# Design review: a nanobody against a DUF1330 protein

The target is the DUF1330 domain-containing protein from *Halioxenophilus aromaticivorans*.

Target sequence: MLHDLQKTQEMNNMTAYIIFTRENSIQDEKAMDQYSTMTRQAPKDPNLKPLVIYGDVRSLEGSTPDGVIILQFPDREKAESWYFSEDYQKAIPWRKKAADYRAFIVDGLG

Starting nanobody, numbered sequentially: DVQLQESGGGLVQAGGSLRLSCAASGSILRFYEVGWWRQAPGKEREFVARIRDRKSTKLADSVKGRFTISIDSAENTLALQMNRLKPEDTAVYYCFAANYYEYWGQGTQVTVSS

In silico complex, binder last:
Amino acid sequence: MLHDLQKTQEMNNMTAYIIFTRENSIQDEKAMDQYSTMTRQAPKDPNLKPLVIYGDVRSLEGSTPDGVIILQFPDREKAESWYFSEDYQKAIPWRKKAADYRAFIVDGLG
Amino acid sequence: DVQLQESGGGLVQAGGSLRLSCAASGSILRFYEVGWWRQAPGKEREFVARIRDRKSTKLADSVKGRFTISIDSAENTLALQMNRLKPEDTAVYYCFAANYYEYWGQGTQVTVSS
Repeated sequence: MLHDLQKTQEMNNMTAYIIFTRENSIQDEKAMDQYSTMTRQAPKDPNLKPLVIYGDVRSLEGSTPDGVIILQFPDREKAESWYFSEDYQKAIPWRKKAADYRAFIVDGLG
Repeated sequence: DVQLQESGGGLVQAGGSLRLSCAASGSILRFYEVGWWRQAPGKEREFVARIRDRKSTKLADSVKGRFTISIDSAENTLALQMNRLKPEDTAVYYCFAANYYEYWGQGTQVTVSS
């Protein structure tokens, strides 16, 4: 019992990352402007640490994404809380209109 | 933290030119978007020009053909070349940079006399 609780606490403390890849060039610049405006105007999440915001990409293998965003959070629950927040969810339709993205959460090593 | 400092404002006669510069603490190339906005007395702040992803440039219709925006990587500055200035270009010009956070300079006054 105590060992299992410690394991659960350690897993809940694992750093989590949300990674966005923009797969192709922006197809709707006005939609991208709208998305950018909405995300800038939203309340800042104190748990979100931006690590990469469309940094220069050097491709090593396969197709090159047009852009990459990496956001760090203290844990997966906090990452999900940001992604599913009302303010971010309202912005998603504009991001999807603007360009083709993949987005996923991955646990880090802590 | 990120600090932006504008320079190059001043008084100029209509038809003249000015070059604004914005120095950033840290590399200006780290920002997804950098640009210029302006605010005339009694008006809302309005968009002038921006560079996105270090390459995608947009200018407001009111300044197309007269203003040019650029990044000087060697000097680590953002510049706005303003040609054929008009009295309606009179405003405080603000440097703007963004990633997840927005950063604004304190502004530099540009006054265009007729």

All structures and binding effects here are computational predictions, not experimental measurements.

## CDR3 and the target's hydrophobic patch

The candidate with Y32F, F96L and Y100Q is predicted to bind less avidly than its parent, the starting design. In CDR3, Y100 lies against target K44, L48 and P50 and hydrogen-bonds to the D45 backbone, whereas glutamine keeps only L48. Binder L96 lets go of target R40, although F32 in CDR1 adds target I53. The pose shifts and CDR2 loses salt bridges, so no single mutation can be blamed.

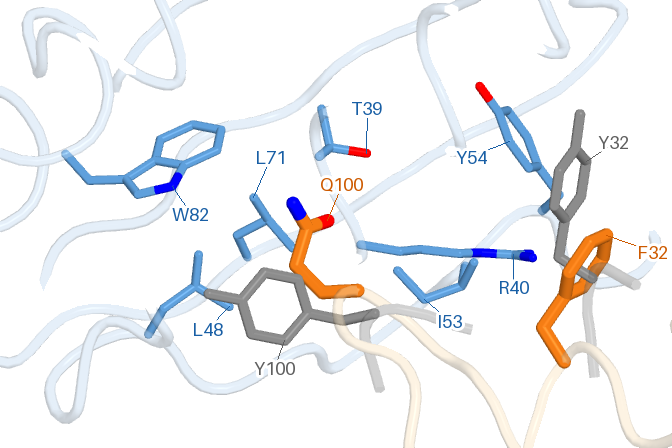
Y100Q and Y32F near target L48, I53 and Y54, with old side chains gray, new ones orange and target residues blue. Here and below, any dashes link polar atoms that lie close in one sampled model; the text follows the consensus of the predictions, so the two can differ.

Relative to the parent, F96Y, N99I and Y100W make the predicted interaction stronger. In a shifted pose, W100 nestles among target T39, L48, P50, I53, I69, L71 and W82. Binder I99 meets target P50 where asparagine met I53, Y96 only grazes target R40, and binder Y101 takes over the hydrogen bond to the target's D45 backbone. A large indole filling a mostly nonpolar patch is the likeliest source of the gain, though it is not tested alone. All three mutations carry forward.

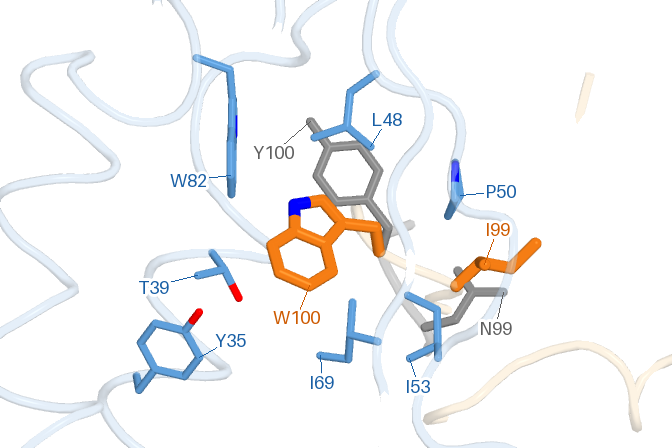
Y100W and N99I among target L48, P50, I53, I69 and W82.

## The charged contacts at target K44, R40 and D33

Modeling suggests that with Y103D the binder gains affinity. Tyrosine at this CDR3 position merely rests against target K44, while aspartate forms a salt bridge with it. The charge pairing appears to outweigh the loss of a backbone hydrogen bond from binder E102 to the same lysine. This candidate becomes the parent.

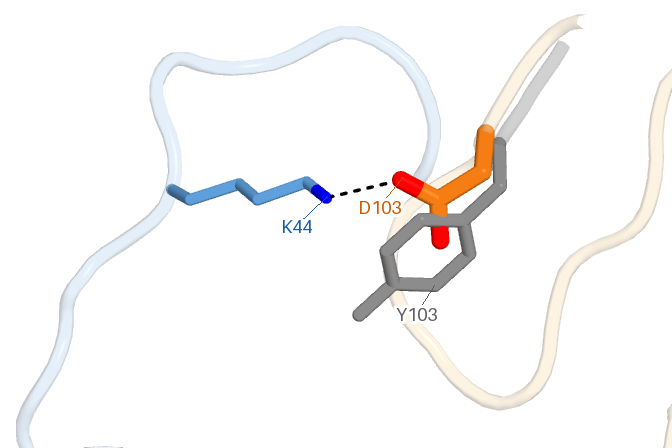
Y103D beside target K44.

Predicted binding of the R52K, I99E and E102L variant is greatly impaired. In CDR2, K52 preserves the salt bridge to target D33, and E99 still meets target P50, though it sets a charge against a nonpolar ring. Binder L102 keeps the backbone hydrogen bond with target R40 but gives up glutamate's salt bridge to R40 and hydrogen bond to Q41. Binder R50 and K58 also part from target D33, so lost polar contacts plausibly contribute.

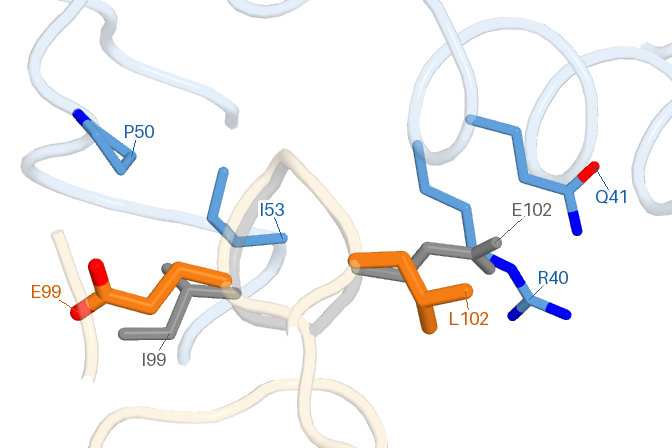
E102L and I99E with target R40, Q41, P50 and I53.

With A98E alone, the binder is expected to bind far less avidly than the parent. This CDR3 alanine sits against target R40, and glutamate adds a salt bridge there. However, binder R50 and K58 lose their bridges to target D33, and binder Y96 leaves R40. The longer, charged side chain may fit only by disturbing other parts of the interface.

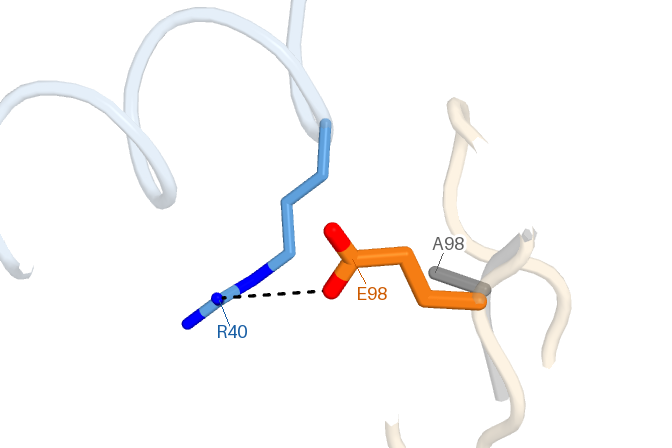
A98E beside target R40.

Together, R50L, Y96G and Y101F make the computed interaction much weaker than the parent's. They remove the charge that pairs with target D33, the ring that meets target R40, and the hydroxyl of a tyrosine that hydrogen-bonds to the target's D45 backbone. The candidate cannot be placed reliably on the target, so its contacts offer no explanation.

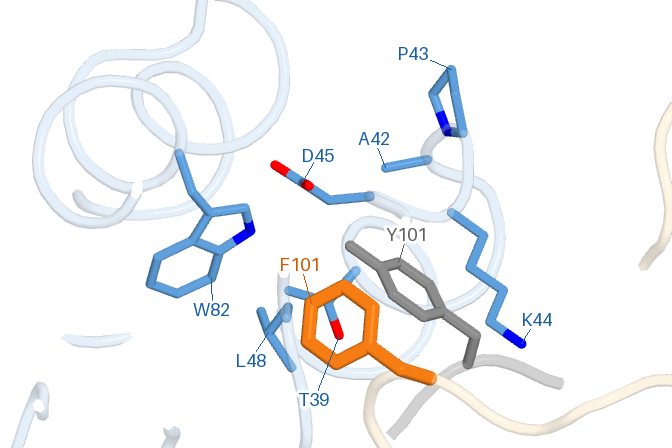
Y101F near target A42, K44, D45 and L48.

## The CDR3 tip around target L48 and P50

With I99W, modeling suggests that the binder loses affinity. Both side chains lie against target P50, so the larger ring finds no new partner, and a new salt bridge from binder D1 to target K44 does not rescue it. The contacts do not account for the loss.

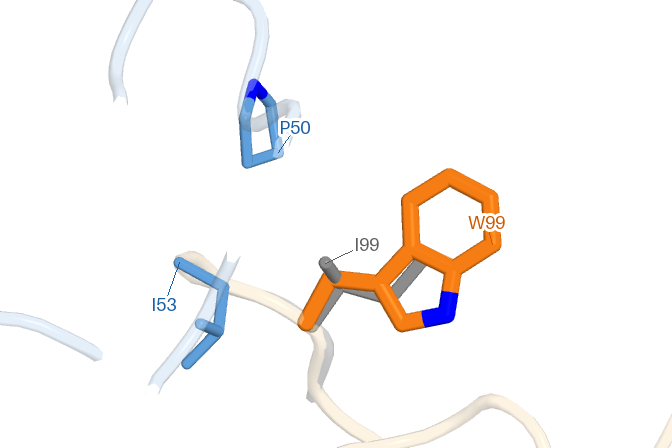
I99W beside target P50 and I53.

The R52H, K58H and W100Q variant is severely impaired in predicted binding. Histidine is shorter than arginine or lysine and mostly uncharged, and neither CDR2 position keeps its salt bridge to target D33. Binder Q100 retains target L48 and P50 but no longer reaches T39, I53, I69, L71 or W82. Charge pairing and nonpolar burial suffer together, and their shares cannot be separated.

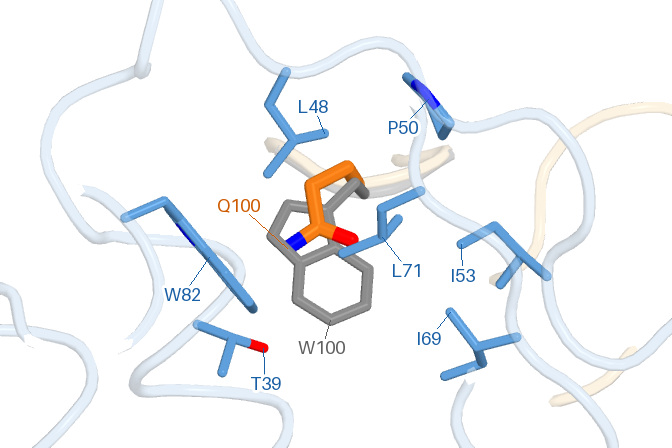
W100Q among target L48, P50, I53, I69, L71 and W82.

The binder with Y96F, W100Y and Y101D is expected to bind far less avidly than the parent. As in the starting design, Y100 lies against target K44, L48 and P50, missing much of the patch that tryptophan covers. Binder D101 gains a salt bridge to target K44 but loses the hydrogen bond to D45, and binder F96 makes no lasting contact in the shifted pose. An aromatic ring at position 100 is apparently not enough to reproduce tryptophan's fit.

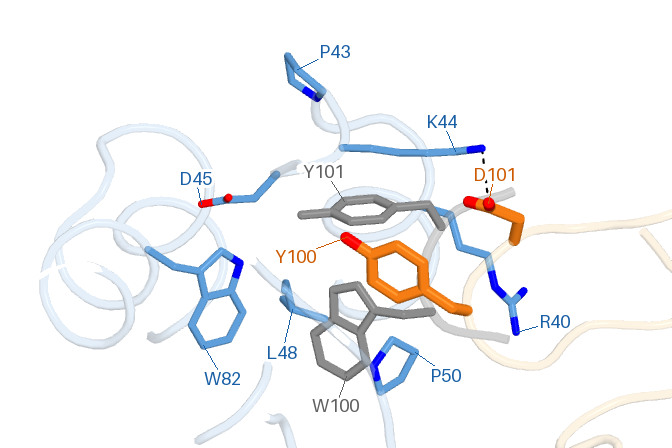
W100Y and Y101D near target K44, D45, L48 and P50.

Compared with the parent, D53S, Y101R and D103F make the modeled interaction much weaker. No dependable pose emerges, leaving only the parent's contacts to reason from. There, D53 in CDR2 just brushes target Y54, while Y101 and D103 both engage target K44. Adding a positive charge near that lysine while removing its acidic partner is a plausible cause.

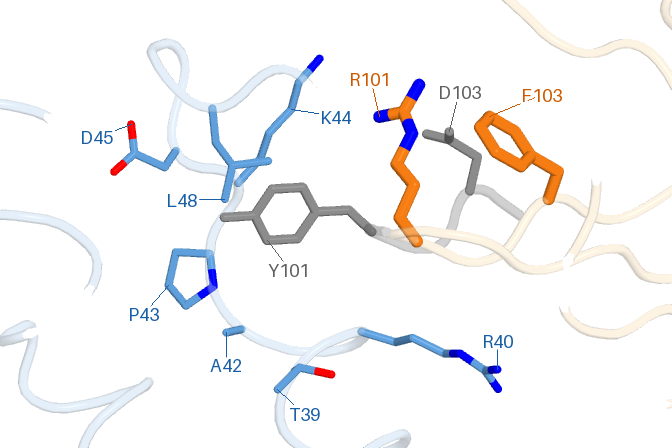
Y101R and D103F near target A42, K44, D45 and L48.

## CDR1 and CDR3 around target I53 and Y54

Modeling suggests that with Y32F the binder retains about the same affinity. Either ring lies against target I53 and Y54, which implies that the hydroxyl contributes little. The parent keeps Y32.

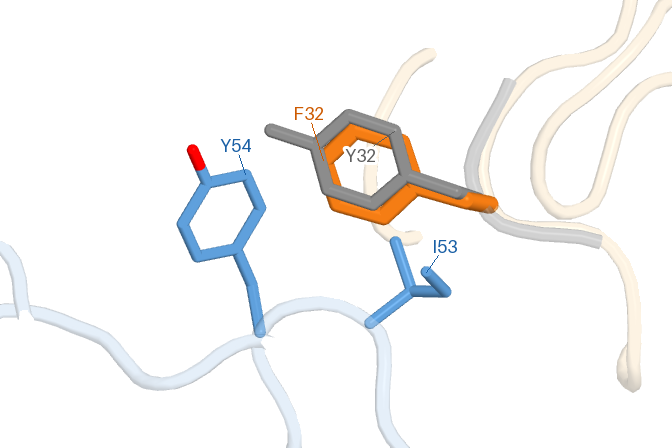
Y32F beside target I53 and Y54.

For the I99F, W100A and E102G candidate, computed binding is greatly impaired. The pose shifts, with F99 spreading over target M32, Y35, S36, I53 and Y54, while A100 makes only glancing contact. Binder G102 has a backbone hydrogen bond to target R40 but no side chain to pair with it, and binder E33 loses its bridge to R40 too. The new packing does not appear to replace the buried tryptophan and the charge pairs.

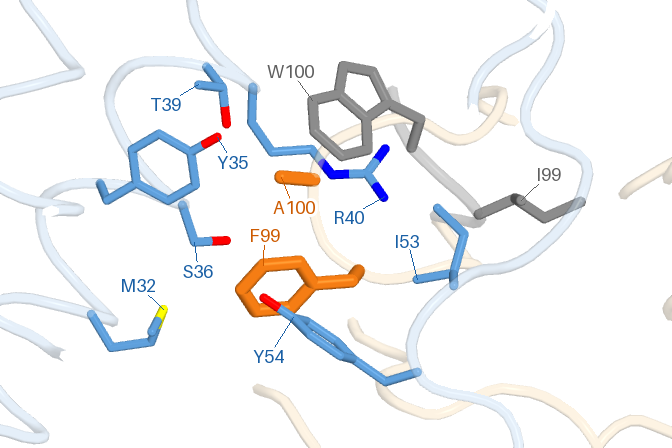
W100A and I99F near target M32, Y35, S36, R40, I53 and Y54.

A binder carrying Y32W, A98G and Y101R is predicted to bind far less avidly than the parent. The mutations enlarge the ring at target I53 and Y54, remove the methyl group at target R40, and put a positive charge near target K44. Repulsion or a looser CDR3 could contribute, but the pose is too uncertain to tell.

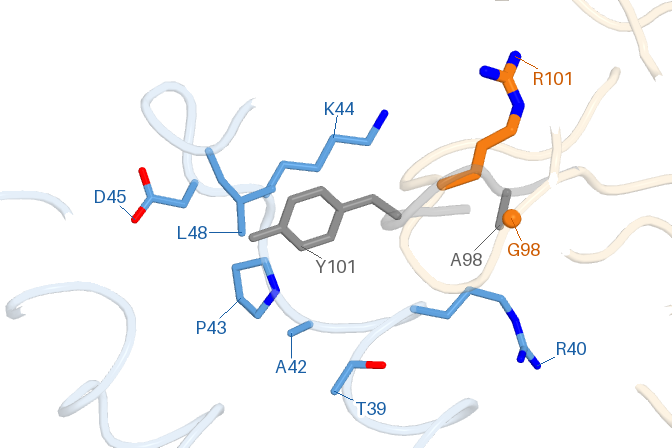
Y101R and A98G, laid onto the parent's pose, near target R40, K44, D45 and L48.

Relative to the parent, Y32W, A98D and I99L make the predicted interaction much weaker. Binder W32 keeps target Y54 but loses I53, and L99 only skims target P50 and I53. Binder D98 forms a salt bridge with target R40 while binder K58 loses its bridge to target D33. This echoes A98E and suggests that an acid suits position 98 poorly, though the other mutations may share the cost.

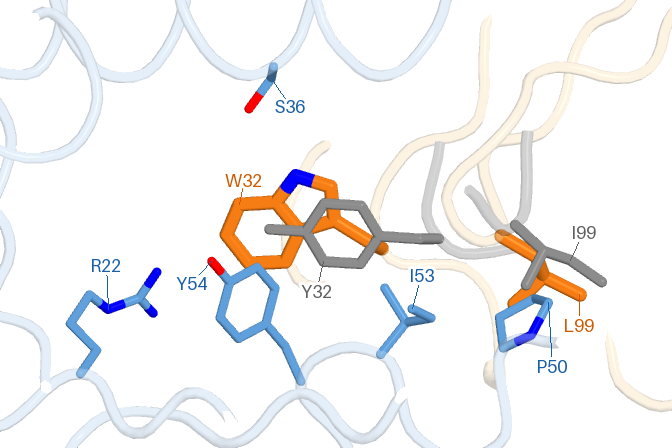
Y32W and I99L near target P50, I53 and Y54.

## The CDR3 aromatics along target R40 to L48

With W100D, Y101D and D103Y, modeling suggests a large loss of affinity. The two aspartates scarcely reach the target, and Y103 forfeits the salt bridge to target K44. The pose shifts, and CDR2 finds new bridges to target E29 and R22. Carboxylates are costly to bury against nonpolar residues, which may explain why this part of CDR3 disengages.

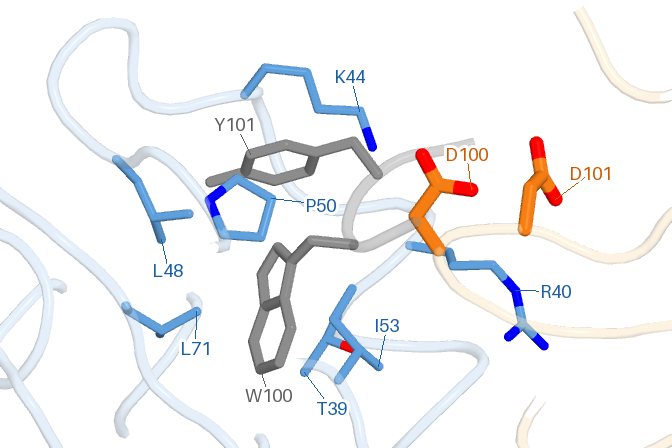
W100D and Y101D near target R40, K44, L48, P50 and I53.

In predicted binding, the Y96I variant is essentially unchanged. Tyrosine leans on target R40, whereas isoleucine has no consistent partner, and binder Y101 adds a contact with target D45. The ring's contact with R40 therefore seems dispensable. The parent keeps Y96.

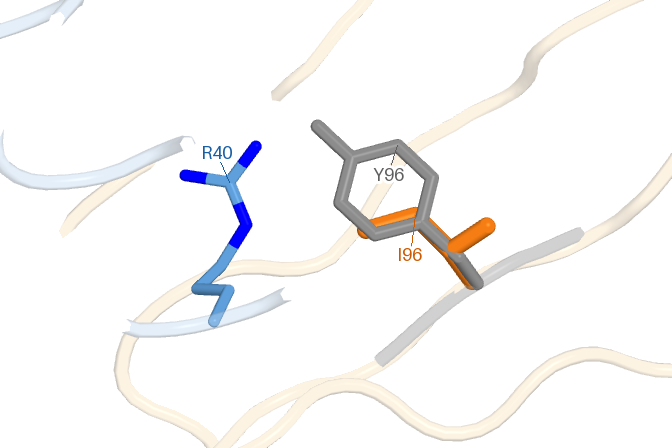
Y96I beside target R40.

The binder with Y101W is expected to bind less avidly than the parent. Tryptophan lies against target K44, D45 and L48 but lacks tyrosine's contact with A42 and its hydrogen bond to the D45 backbone. A new bridge from binder D1 to target K44 does not compensate. This loop seems to favor tyrosine's shape and hydrogen bonding over extra aromatic surface.

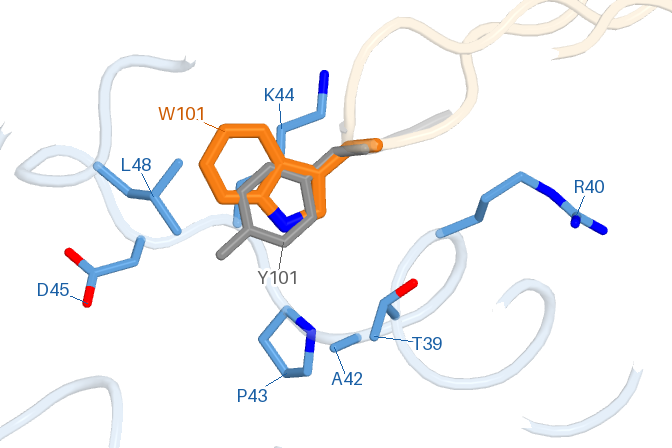
Y101W near target A42, K44, D45 and L48.

## The whole interface

The best design carries F96Y, N99I, Y100W and Y103D. It has a confidently modeled interface and is predicted to bind far better than the starting nanobody.

Final sequence: DVQLQESGGGLVQAGGSLRLSCAASGSILRFYEVGWWRQAPGKEREFVARIRDRKSTKLADSVKGRFTISIDSAENTLALQMNRLKPEDTAVYYCYAAIWYEDWGQGTQVTVSS

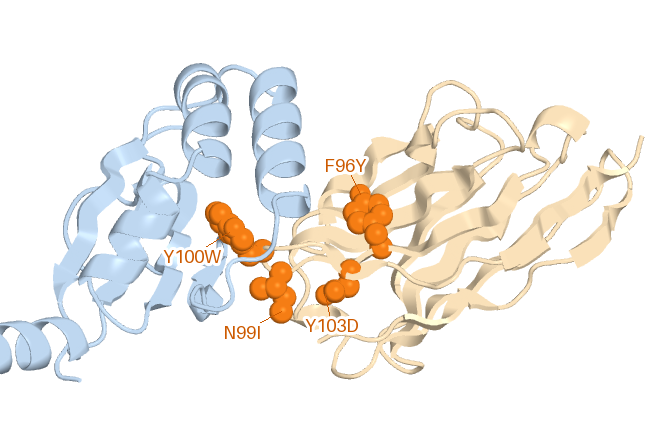
The final complex, with the target pale blue, the binder pale orange and the side chains that differ from the start as orange spheres.

The predictions favor a binder built around CDR3, with tryptophan at position 100 in the target patch formed by T39, L48, P50, I53, I69, L71 and W82. Every candidate that replaces it fares far worse, although each has other mutations too. Single mutations support tyrosine at 101 for the target's D45 backbone, aspartate at 103 for target K44, alanine over glutamate at 98, and isoleucine over tryptophan at 99.

Around that core, the models favor keeping the binder's acidic E33 and E102 against target R40, and its basic R50, R52 and K58 against target D33, though none is tested alone. Binder position 32 accepts tyrosine or phenylalanine, and 96 accepts tyrosine or isoleucine. The predictions disfavor acids at 98, smaller or polar residues at 100, and charge or extra bulk at 101. They also argue against adding a salt bridge when it costs established contacts elsewhere.